The starting design is an antibody Fv modelled against a stress responsive alpha/beta barrel protein from Actinomycetes.

Target sequence: MISHLAVFRWHDDVDPADVERLCAALATLPAQIPELASYRFGPDLGLRAGNADFGVLAQLPDAAAVATYLDHPAHQDVVRTFTSVMVAQRATVQFVSG

Starting heavy-chain and light-chain sequences: VH: QVQLVQSGAEVKKPGSSVKVSCKASGGPNTDRKISWVRQAPGQGLEWMGWIKTLMGYTNYAQKFQGRVIITADESSNTAYMELNSLKSEDTAVYYCAKNLIKYSDNTDINELVPFAIWGQGTMVTVSS VL: DIVLTQTPLSLPVSLGDQASISCRSSQSVLNSYGEYNLHWYLQKPGQSPKLLIYKASNRASGVPDRFSGSGSGTDFTLKISRVEAEDLGVYFCSQRDKGSVITFGAGTKLELK

Structure prediction before any mutation:
């Protein structure tokens, strides 16, 4: 099992309504991308200063499934519509997980 | 390379409405937000509102709430500002403006450059 | 709304002078990322405003290095090390607050003595 983790910092002019719409769009992806074993996402809780603004955690069976998810038309629509205009900084990592 | 081209000057009577257009052309539109700013003769700049064309919602300055309507047509890359119940005090040059997103060497990092692009302005004269 | 107070409102200069323009905000313009949301624009006669400096100190593309911005807290300064004829016009500071409301200073007219 591979975890793909993305962590975002927004541009300063991103509003809560932008984030709500992004969440609604991300919630549609598991039904469209059966390779997703698990899919979790949400805004940072603000528990520590210096945190990023948003996280996405996808779990997939292997590296080929990670590529299928990242290149999937439904995922790319979400990127084109939302994260391409919202994200000021992005960090990603893929690691082996249970 | 992004350019904003606005509609031509207008002369209006008090109590009427005006609708100014702002068409974006030339390079990628990576920030899908258009703002409207006006300037009365000999006066400073006054922000009126913006539209986020992607999500289709607006934010208006308190002074213009109820009189201004900002819309966009995504198929033509054009935003519109309509100001109703015109008064002589609404005589001004109306500008559209937008941010640019500046990408660094690392594609995972970018920067919002505020009001980097301005339209040429549209003179609206309100007189009896 | 955050009020921006510019001083002076008129700044007569000779070509080659140094010039300094002040902008004071009624509240902090520091965002949660440690950046100042304060920007400077030049409007030449008969032209649209043009961005000079963003986030207090960053020169926009194509802006000569004789322009510099500085400041912290609520006090910000635009400096021109050697005024040229093309620098004449009205300088505005602006800010965007957390509610996405934008305000401008009243402007400083840089003009020949």
């Amino acid at each position: 099992m591979i975890s793909h983790l993305a962590v975002f910092r927004w541009h300063d002019d991103v509003d809560p309504a932008d984030v709500e719409r992004l969440c609604a769009a991300l919630a549609t992806l598991p039904a469209q991308i059966p390779e997703l074993a698990s899919y979790r996402f949400g805004p940072d809780l603000g528990l520590r200063a210096g945190n990023a603004d948003f996280g996405v955690l996808a779990q997939l069976p292997d590296a080929a499934a990670v590529a299928t998810y990242l290149d999937h038309p439904a995922h790319q629509d979400v990127v084109r519509t939302f994260t391409s205009v919202m994200v000021a900084q992005r960090a990603t990592v893929q690691f082996v997980s249970g | 390379q992004v350019q904003l081209v606005q509609s031509g000057a207008e002369v209006k009577k008090p109590g009427s409405s005006v609708k100014v257009s702002c068409k974006a052309s030339g390079g990628p539109n990576t920030d899908r937000k258009i703002s409207w700013v006006r300037q009365a003769p000999g006066q400073g700049l006054e922000w009126m509102g913006w539209i986020k064309t992607l999500m289709g919602y607006t934010n208006y300055a308190q002074k213009f709430q109820g009189r201004v309507i900002i819309t966009a047509d995504e198929s033509s890359n054009t935003a519109y500002m309509e100001l109703n119940s015109l008064k002589s005090e609404d005589t001004a040059v109306y500008y559209c403006a937008k941010n640019l997103i500046k990408y660094s060497d690392n594609t995972d990092i970018n920067e919002l450059v505020p009001f980097a692009i301005w339209g040429q302005g549209t003179m609206v004269t309100v007189s009896s | 709304d955050i009020v921006l107070t510019q001083t002076p409102l008129s700044l007569p200069v000779s070509l080659g002078d140094q010039a300094s323009i002040s902008c004071r905000s009624s509240q902090s313009v520091l965002n949660s990322y440690g950046e100042y949301n304060l920007h400077w624009y030049l409007q030449k006669p008969g032209q649209s405003p043009k961005l000079l400096i963003y986030k207090a100190s960053n020169r926009a593309s194509g802006v000569p290095d004789r322009f510099s911005g500085s400041g912290s807290g609520t006090d910000f300064t635009l400096k021109i090390s050697r005024v040229e004829a093309e620098d004449l016009g009205v300088y505005f500071c602006s800010q965007r607050d957390k509610g996405s409301v934008i305000t401008f200073g009243a402007g400083t007219k840089l003009e020949l003595k």

Residues are numbered sequentially along each chain, not by an antibody convention. All structures and binding effects here are computed by structure prediction; none is measured.

The Fv sits over an acidic stretch of the target: Asp12, Asp13 and Asp15 in a loop, and Asp18 in the following helix. Light-chain Arg96 pairs with Asp12, heavy-chain Lys33 with Asp13, and heavy-chain Lys52 with Asp15 and Asp18. CDR-H2 rests against the target's helices, while CDR-H3 makes backbone hydrogen bonds to the target strand at Ala88 and Arg90. Each candidate is built on, and compared with, the best design so far, called the incumbent.

## Candidate 1: position 50

Heavy-chain Trp50Tyr, in CDR-H2, leaves predicted binding about the same. The tryptophan only grazes target Asp15, whereas the tyrosine hydroxyl forms a hydrogen bond with it. Elsewhere, CDR-H3 gains contact with target Ser84 and Val85, but light-chain Arg96 loses its salt bridge to target Asp12. These changes may cancel, and the starting design remains the incumbent.

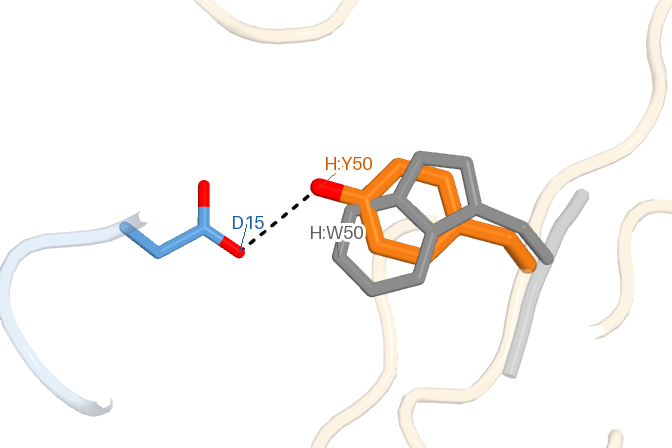
Heavy-chain Trp50Tyr beside target Asp15, with the old side chain in gray, the new one in orange and target residues in blue. Each close-up shows one of several predicted models, with close polar atoms joined by dashes; some don't hold up in repeat predictions, and the text doesn't count them.

## Candidate 2: position 108

With heavy-chain Asp108Thr, in CDR-H3, the Fv is predicted to bind better. Threonine gives up the aspartate's packing and salt bridge with target Arg90 but keeps the backbone hydrogen bond. Heavy-chain Arg32 and Tyr103 gain hydrogen bonds to the backbone of target Thr81 and Ser84, while CDR-H2 exchanges some of its contacts. The benefit may come from this wider resettling, since the local contacts do not explain it. The mutation is carried forward.

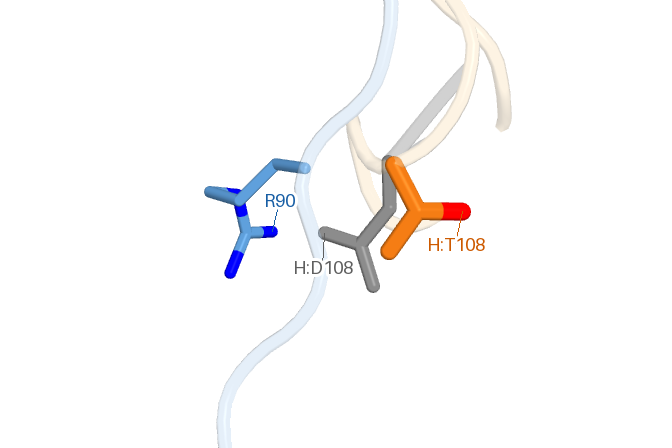
Heavy-chain Asp108Thr beside target Arg90.

## Candidate 3: position 112

Heavy-chain Leu112Lys, also in CDR-H3, is predicted to bind better. The leucine lies against target His11. Lysine keeps that contact, reaches target Asp13 and forms a salt bridge with it. Its hydrocarbon stem can pack much as leucine does while its charged tip complements the acidic loop, a plausible source of the gain. The incumbent now carries Thr108 and Lys112.

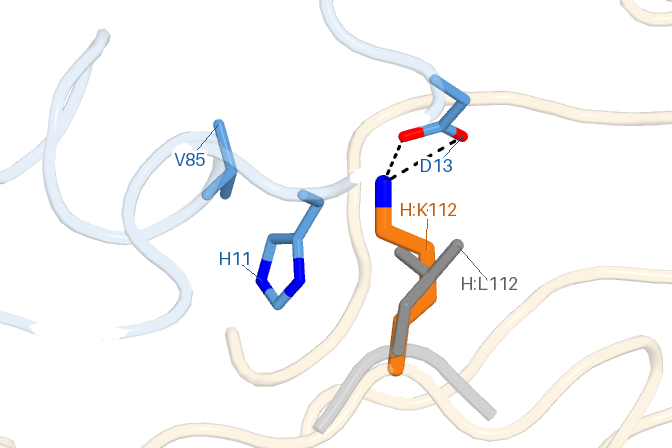
Heavy-chain Leu112Lys with target His11, Asp13 and Val85.

## Candidate 4: positions 109 and 100

Heavy-chain Ile109Arg in CDR-H3, combined with light-chain Ser100Phe in CDR-L3, is predicted to bind worse. Both original residues lie at the fringe of the interface. The arginine now hydrogen-bonds to target Gln89, and the phenyl ring presses against target Asp13 and Asp15. However, heavy-chain Arg32, Lys52 and Tyr103 lose hydrogen bonds to the target backbone. The larger side chains may displace their neighbours, though neither can be blamed individually. The incumbent stands.

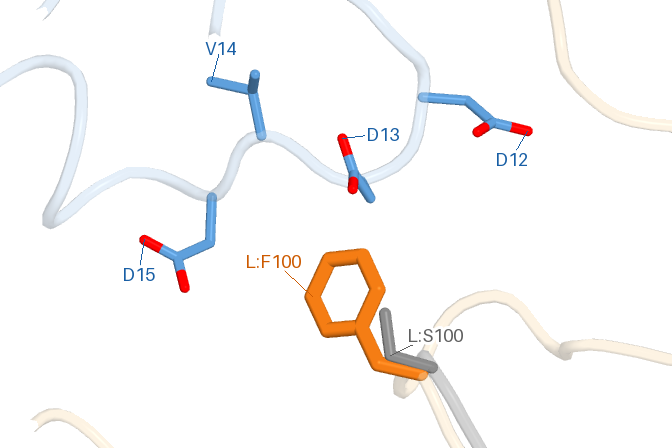
Light-chain Ser100Phe beside the target loop from Asp12 to Asp15.

## Candidate 5: positions 106 and 110

The CDR-H3 pair of heavy-chain Asn106Asp and Asn110Ile is predicted to bind far worse. Position 106 loses its backbone hydrogen bond to target Arg90 and makes no lasting contact instead. Ile110 touches target His11 and retains the backbone link to target Ala88, but its nonpolar side chain cannot replace the asparagine's hydrogen bond to the backbone of target Val87. Either loss could loosen CDR-H3, and both mutations are discarded.

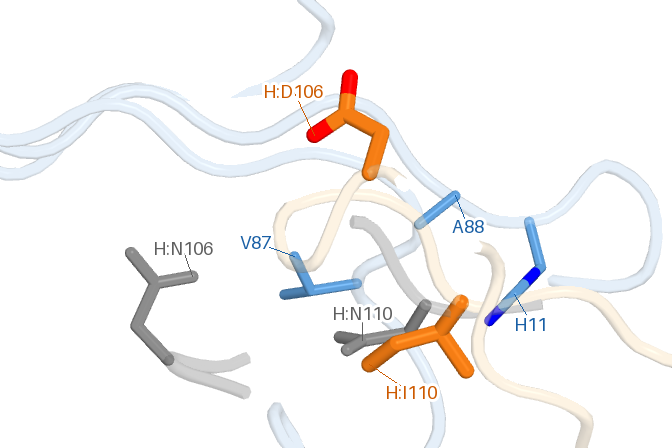
Heavy-chain Asn110Ile and Asn106Asp, with target His11, Val87 and Ala88.

## Candidate 6: positions 57 and 96

Pairing heavy-chain Tyr57Leu in CDR-H2 with light-chain Arg96Tyr in CDR-L3 gives a design predicted to bind far worse. The leucine extends the original contact with target Ala17 to Asp18 and Arg21. At light-chain position 96, however, the salt bridge to target Asp12 and the packing against Asp13 disappear. The lost charge pair is a likely cause, although this candidate cannot separate the mutations. Neither is kept.

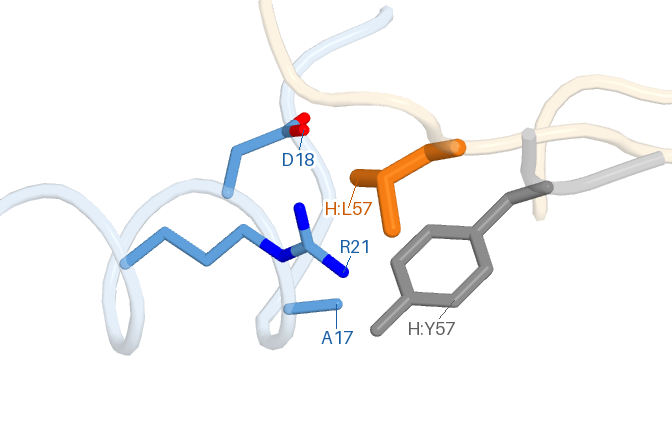
Heavy-chain Tyr57Leu with target Ala17, Asp18 and Arg21.

## Candidate 7: position 96

Light-chain Arg96Tyr on its own is also predicted to bind far worse. The neutral ring cannot form the salt bridge to target Asp12 and only brushes Asp13. Light-chain Asn31 and Tyr33 lose their packing against target Asp12 too, suggesting that the arginine helps seat CDR-L1. This mutation is enough to produce a large drop without Tyr57Leu, and the incumbent keeps Arg96.

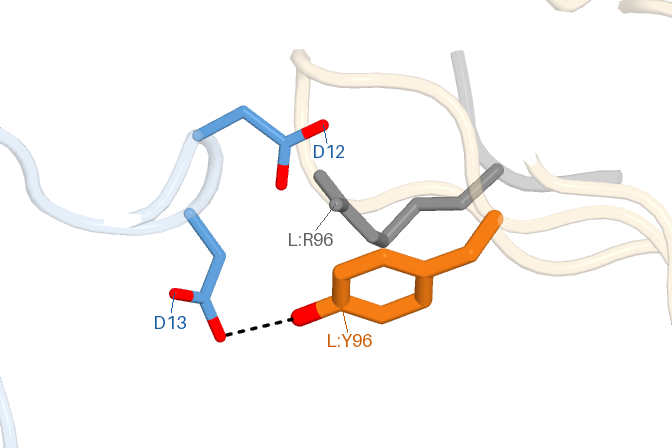
Light-chain Arg96Tyr with target Asp12 and Asp13.

## Candidate 8: positions 32 and 54

Heavy-chain Arg32Gln in CDR-H1 and Leu54Asp in CDR-H2 together make little difference to predicted binding. Glutamine loses the arginine's hydrogen bond to the backbone of target Thr81. Aspartate trades the leucine's packing against that threonine for a salt bridge to target Arg21. The new charge pair may offset the losses, but with no net gain the incumbent is retained.

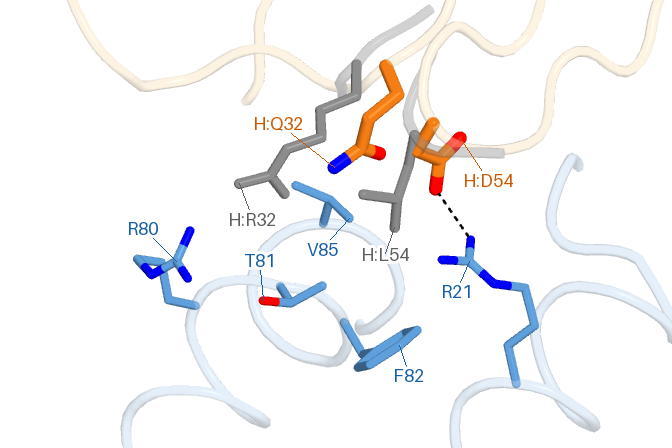
Heavy-chain Arg32Gln and Leu54Asp with target Arg21, Arg80, Thr81, Phe82 and Val85.

## Candidate 9: positions 107 and 108

Heavy-chain Thr107Ile with Thr108Val, both in CDR-H3, is predicted to bind worse. Each position keeps its backbone hydrogen bond to target Arg90, but the bond from the Thr107 side chain is lost, as is that between heavy-chain Arg32 and target Thr81. The replacements preserve threonine's branched shape without its hydroxyl, which suggests that polarity matters at one or both sites. The threonines stay.

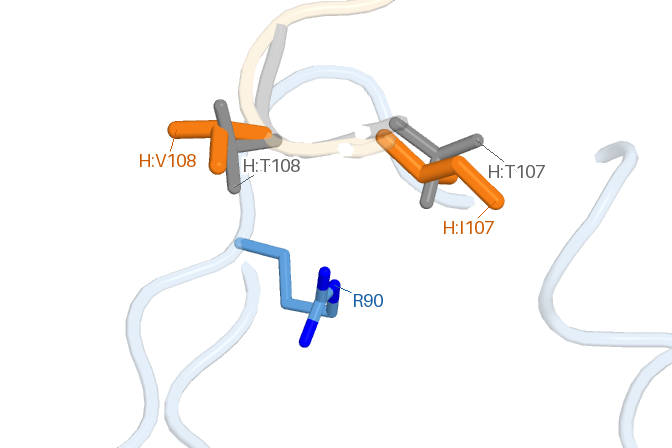
Heavy-chain Thr108Val and Thr107Ile beside target Arg90.

## Candidate 10: positions 108 and 112

When heavy-chain Thr108Ile and Lys112Ser are combined in CDR-H3, the Fv is predicted to bind far worse. The model finds no reliable placement on the target, so new contacts cannot be read. Serine is too short and lacks the charge to reproduce the Lys112 salt bridge to target Asp13, while isoleucine puts a nonpolar group near target Arg90. Either may contribute, and the incumbent is unchanged.

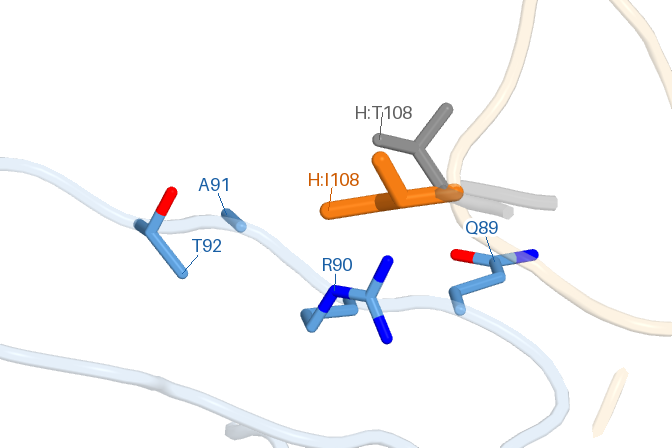
Heavy-chain Thr108Ile, laid onto the incumbent's pose, with target Gln89, Arg90, Ala91 and Thr92.

## Candidate 11: positions 52 and 112

Heavy-chain Lys52His in CDR-H2, together with Lys112His in CDR-H3, is predicted to bind far worse. Again the model cannot settle on a bound arrangement. In the incumbent, these lysines supply salt bridges to target Asp13, Asp15 and Asp18. Histidine is shorter and mostly uncharged at neutral pH, so it probably cannot serve the same purpose. Their separate contributions are unresolved, and both lysines remain.

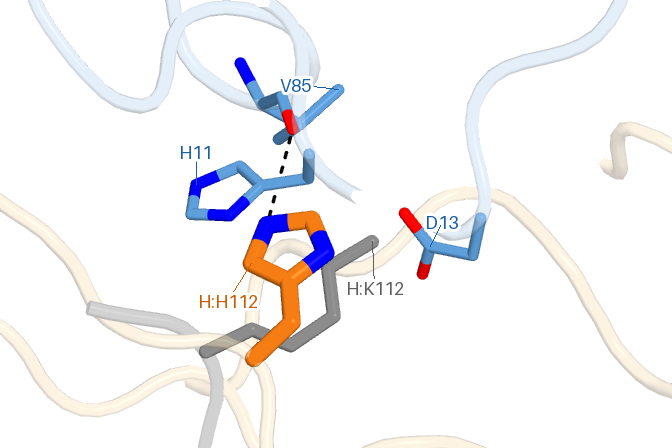
Heavy-chain Lys112His with target His11, Asp13 and Val85.

## Candidate 12: position 109

The single CDR-H3 mutation heavy-chain Ile109Gln is predicted to bind worse. Isoleucine only skims target Ala88, while glutamine settles against target Gln89. Heavy-chain Arg32 and Tyr103, meanwhile, lose their hydrogen bonds to target Thr81 and Ser84, just as in the candidate containing Ile109Arg. Isoleucine may help shape CDR-H3 in a way these long polar residues do not. It stays in the incumbent.

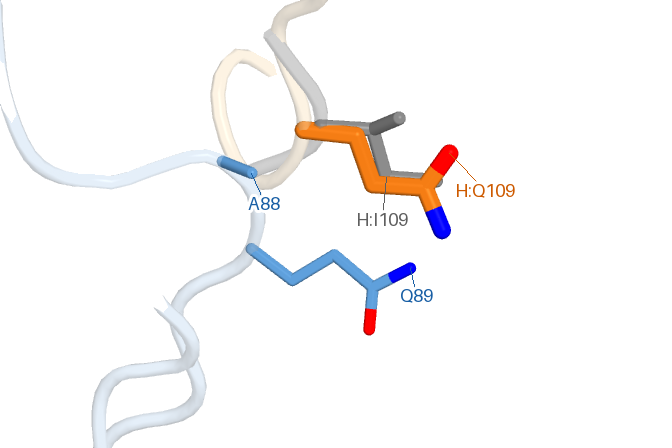
Heavy-chain Ile109Gln with target Ala88 and Gln89.

## Candidate 13: position 55

Predicted binding is essentially unchanged by heavy-chain Met55Ala in CDR-H2. Alanine touches target Arg21 as methionine does, and no other contact changes. The rest of the long methionine side chain therefore seems to contribute little. The mutation is tolerated but does not displace the incumbent.

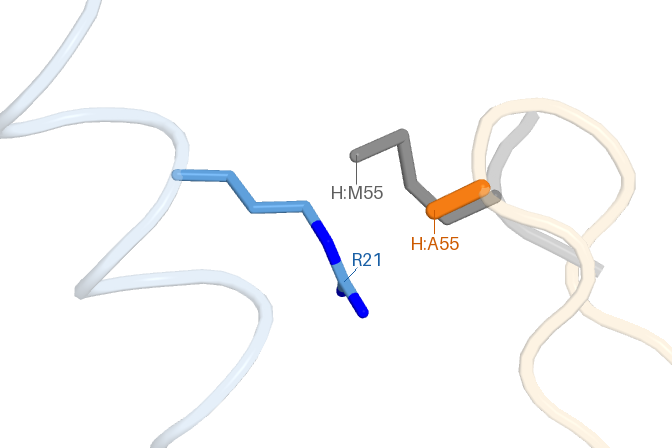
Heavy-chain Met55Ala beside target Arg21.

## Candidate 14: position 96

Light-chain Arg96Glu, in CDR-L3, is predicted to bind worse. Glutamate loses the arginine's hold on target Asp12 and Asp13 and brings negative charge toward an acidic loop. Heavy-chain Lys112 and light-chain Asn31 also lose packing against that loop. Both replacements at this position point to the value of a positive charge, though the contacts do not explain why glutamate costs less than tyrosine. Arg96 is retained.

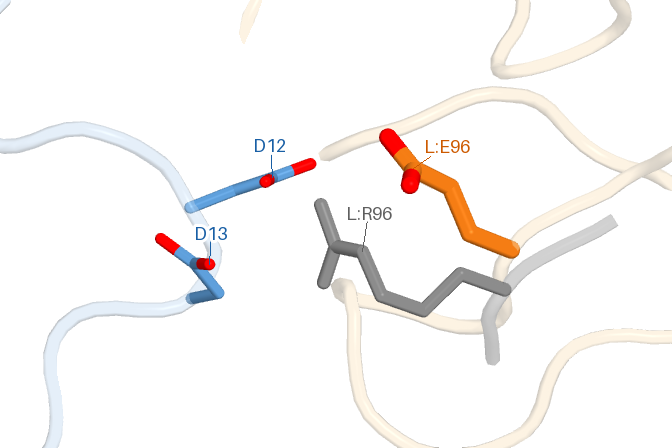
Light-chain Arg96Glu with target Asp12 and Asp13.

## Candidate 15: positions 55 and 57

Heavy-chain Met55Ala combined with Tyr57Arg, both in CDR-H2, is predicted to bind better. Ala55 still touches target Arg21. Arg57 preserves the tyrosine's contact with target Ala17 and adds salt bridges to Asp15 and Asp18, joining heavy-chain Lys52 at these carboxylates. Since Met55Ala alone is neutral in the same background, the arginine probably supplies the gain, although it may benefit from its smaller neighbour. Both mutations enter the incumbent.

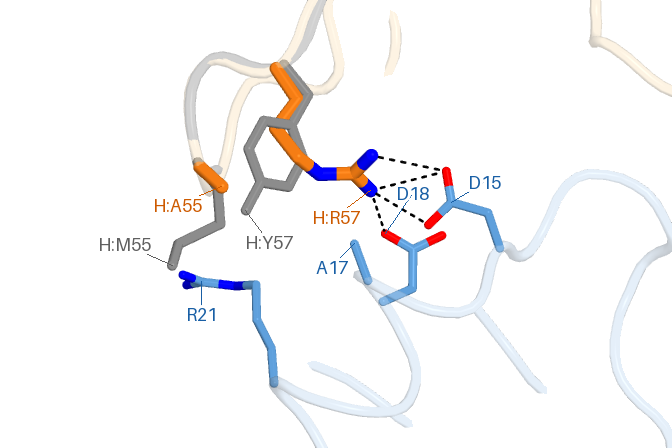
Heavy-chain Tyr57Arg and Met55Ala with target Asp15, Ala17, Asp18 and Arg21.

## Candidate 16: position 108

Heavy-chain Thr108Asp restores the original CDR-H3 residue and is predicted to bind about as well as the incumbent. The salt bridge to target Arg90 returns, and the backbone hydrogen bond persists. Threonine's earlier advantage thus seems to depend on the surrounding sequence, and in neither background does this salt bridge bring a net gain. Thr108 stays.

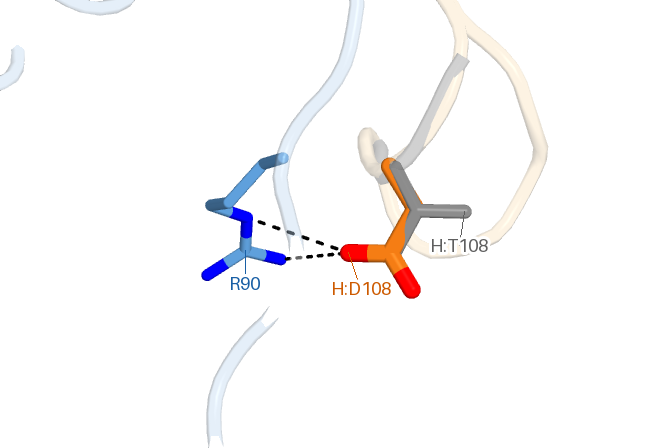
Heavy-chain Thr108Asp beside target Arg90.

## Candidate 17: position 110

Heavy-chain Asn110Ser, in CDR-H3, has no clear effect on predicted binding. Serine keeps the asparagine's hydrogen bonds to the backbone of target Val87 and Ala88 and adds one to target His11. Unlike isoleucine, it has a side-chain hydrogen-bond donor, which may be why it is tolerated. The incumbent keeps Asn110.

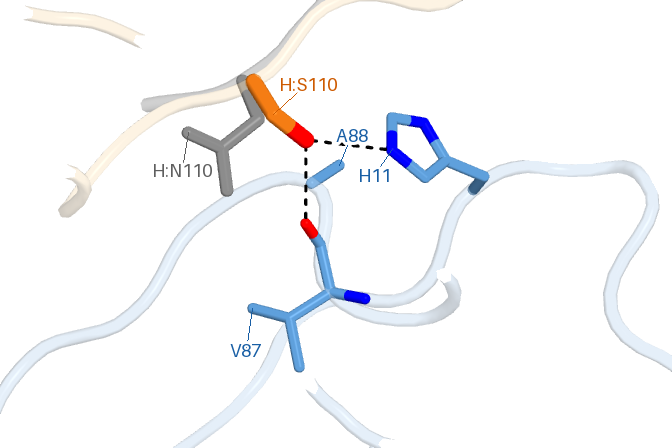
Heavy-chain Asn110Ser with target His11, Val87 and Ala88.

## What the target wants

The best design is candidate 15, which carries heavy-chain Met55Ala, Tyr57Arg, Asp108Thr and Leu112Lys. It is predicted to bind far better than the starting design, and its interface is modelled with confidence.

Final sequences: VH: QVQLVQSGAEVKKPGSSVKVSCKASGGPNTDRKISWVRQAPGQGLEWMGWIKTLAGRTNYAQKFQGRVIITADESSNTAYMELNSLKSEDTAVYYCAKNLIKYSDNTTINEKVPFAIWGQGTMVTVSS VL: DIVLTQTPLSLPVSLGDQASISCRSSQSVLNSYGEYNLHWYLQKPGQSPKLLIYKASNRASGVPDRFSGSGSGTDFTLKISRVEAEDLGVYFCSQRDKGSVITFGAGTKLELK

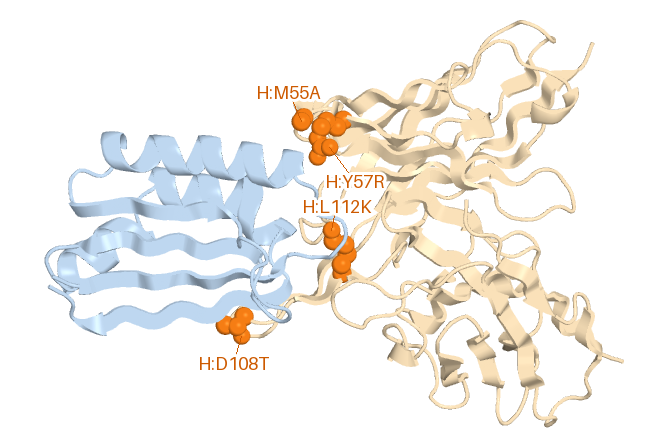
The final complex, with the target in pale blue, the Fv in pale orange and the side chains that differ from the start as orange spheres.

Above all, the predictions favor long, positively charged side chains facing the target's acidic stretch: light-chain Arg96 at Asp12, heavy-chain Lys33 and Lys112 at Asp13, and heavy-chain Lys52 and Arg57 at Asp15 and Asp18. Light-chain Asn31, Tyr33 and Asn37 surround target Asp12 with further contacts.

Along the target segment from Val87 to Arg90, they favor a CDR-H3 that preserves its backbone hydrogen bonds. Small polar residues suit this surface, with threonine at heavy-chain position 107, threonine or aspartate at 108, and asparagine or serine at 110. Isoleucine is preferred at 109 despite its slight contact. Heavy-chain positions 32, 50, 54 and 55 appear more permissive.

The changes to avoid, according to these predictions, are removing positive charge opposite the aspartates, making the polar CDR-H3 positions hydrophobic, and putting long polar side chains at heavy-chain position 109. A new contact is worth pursuing only if the surrounding interface holds.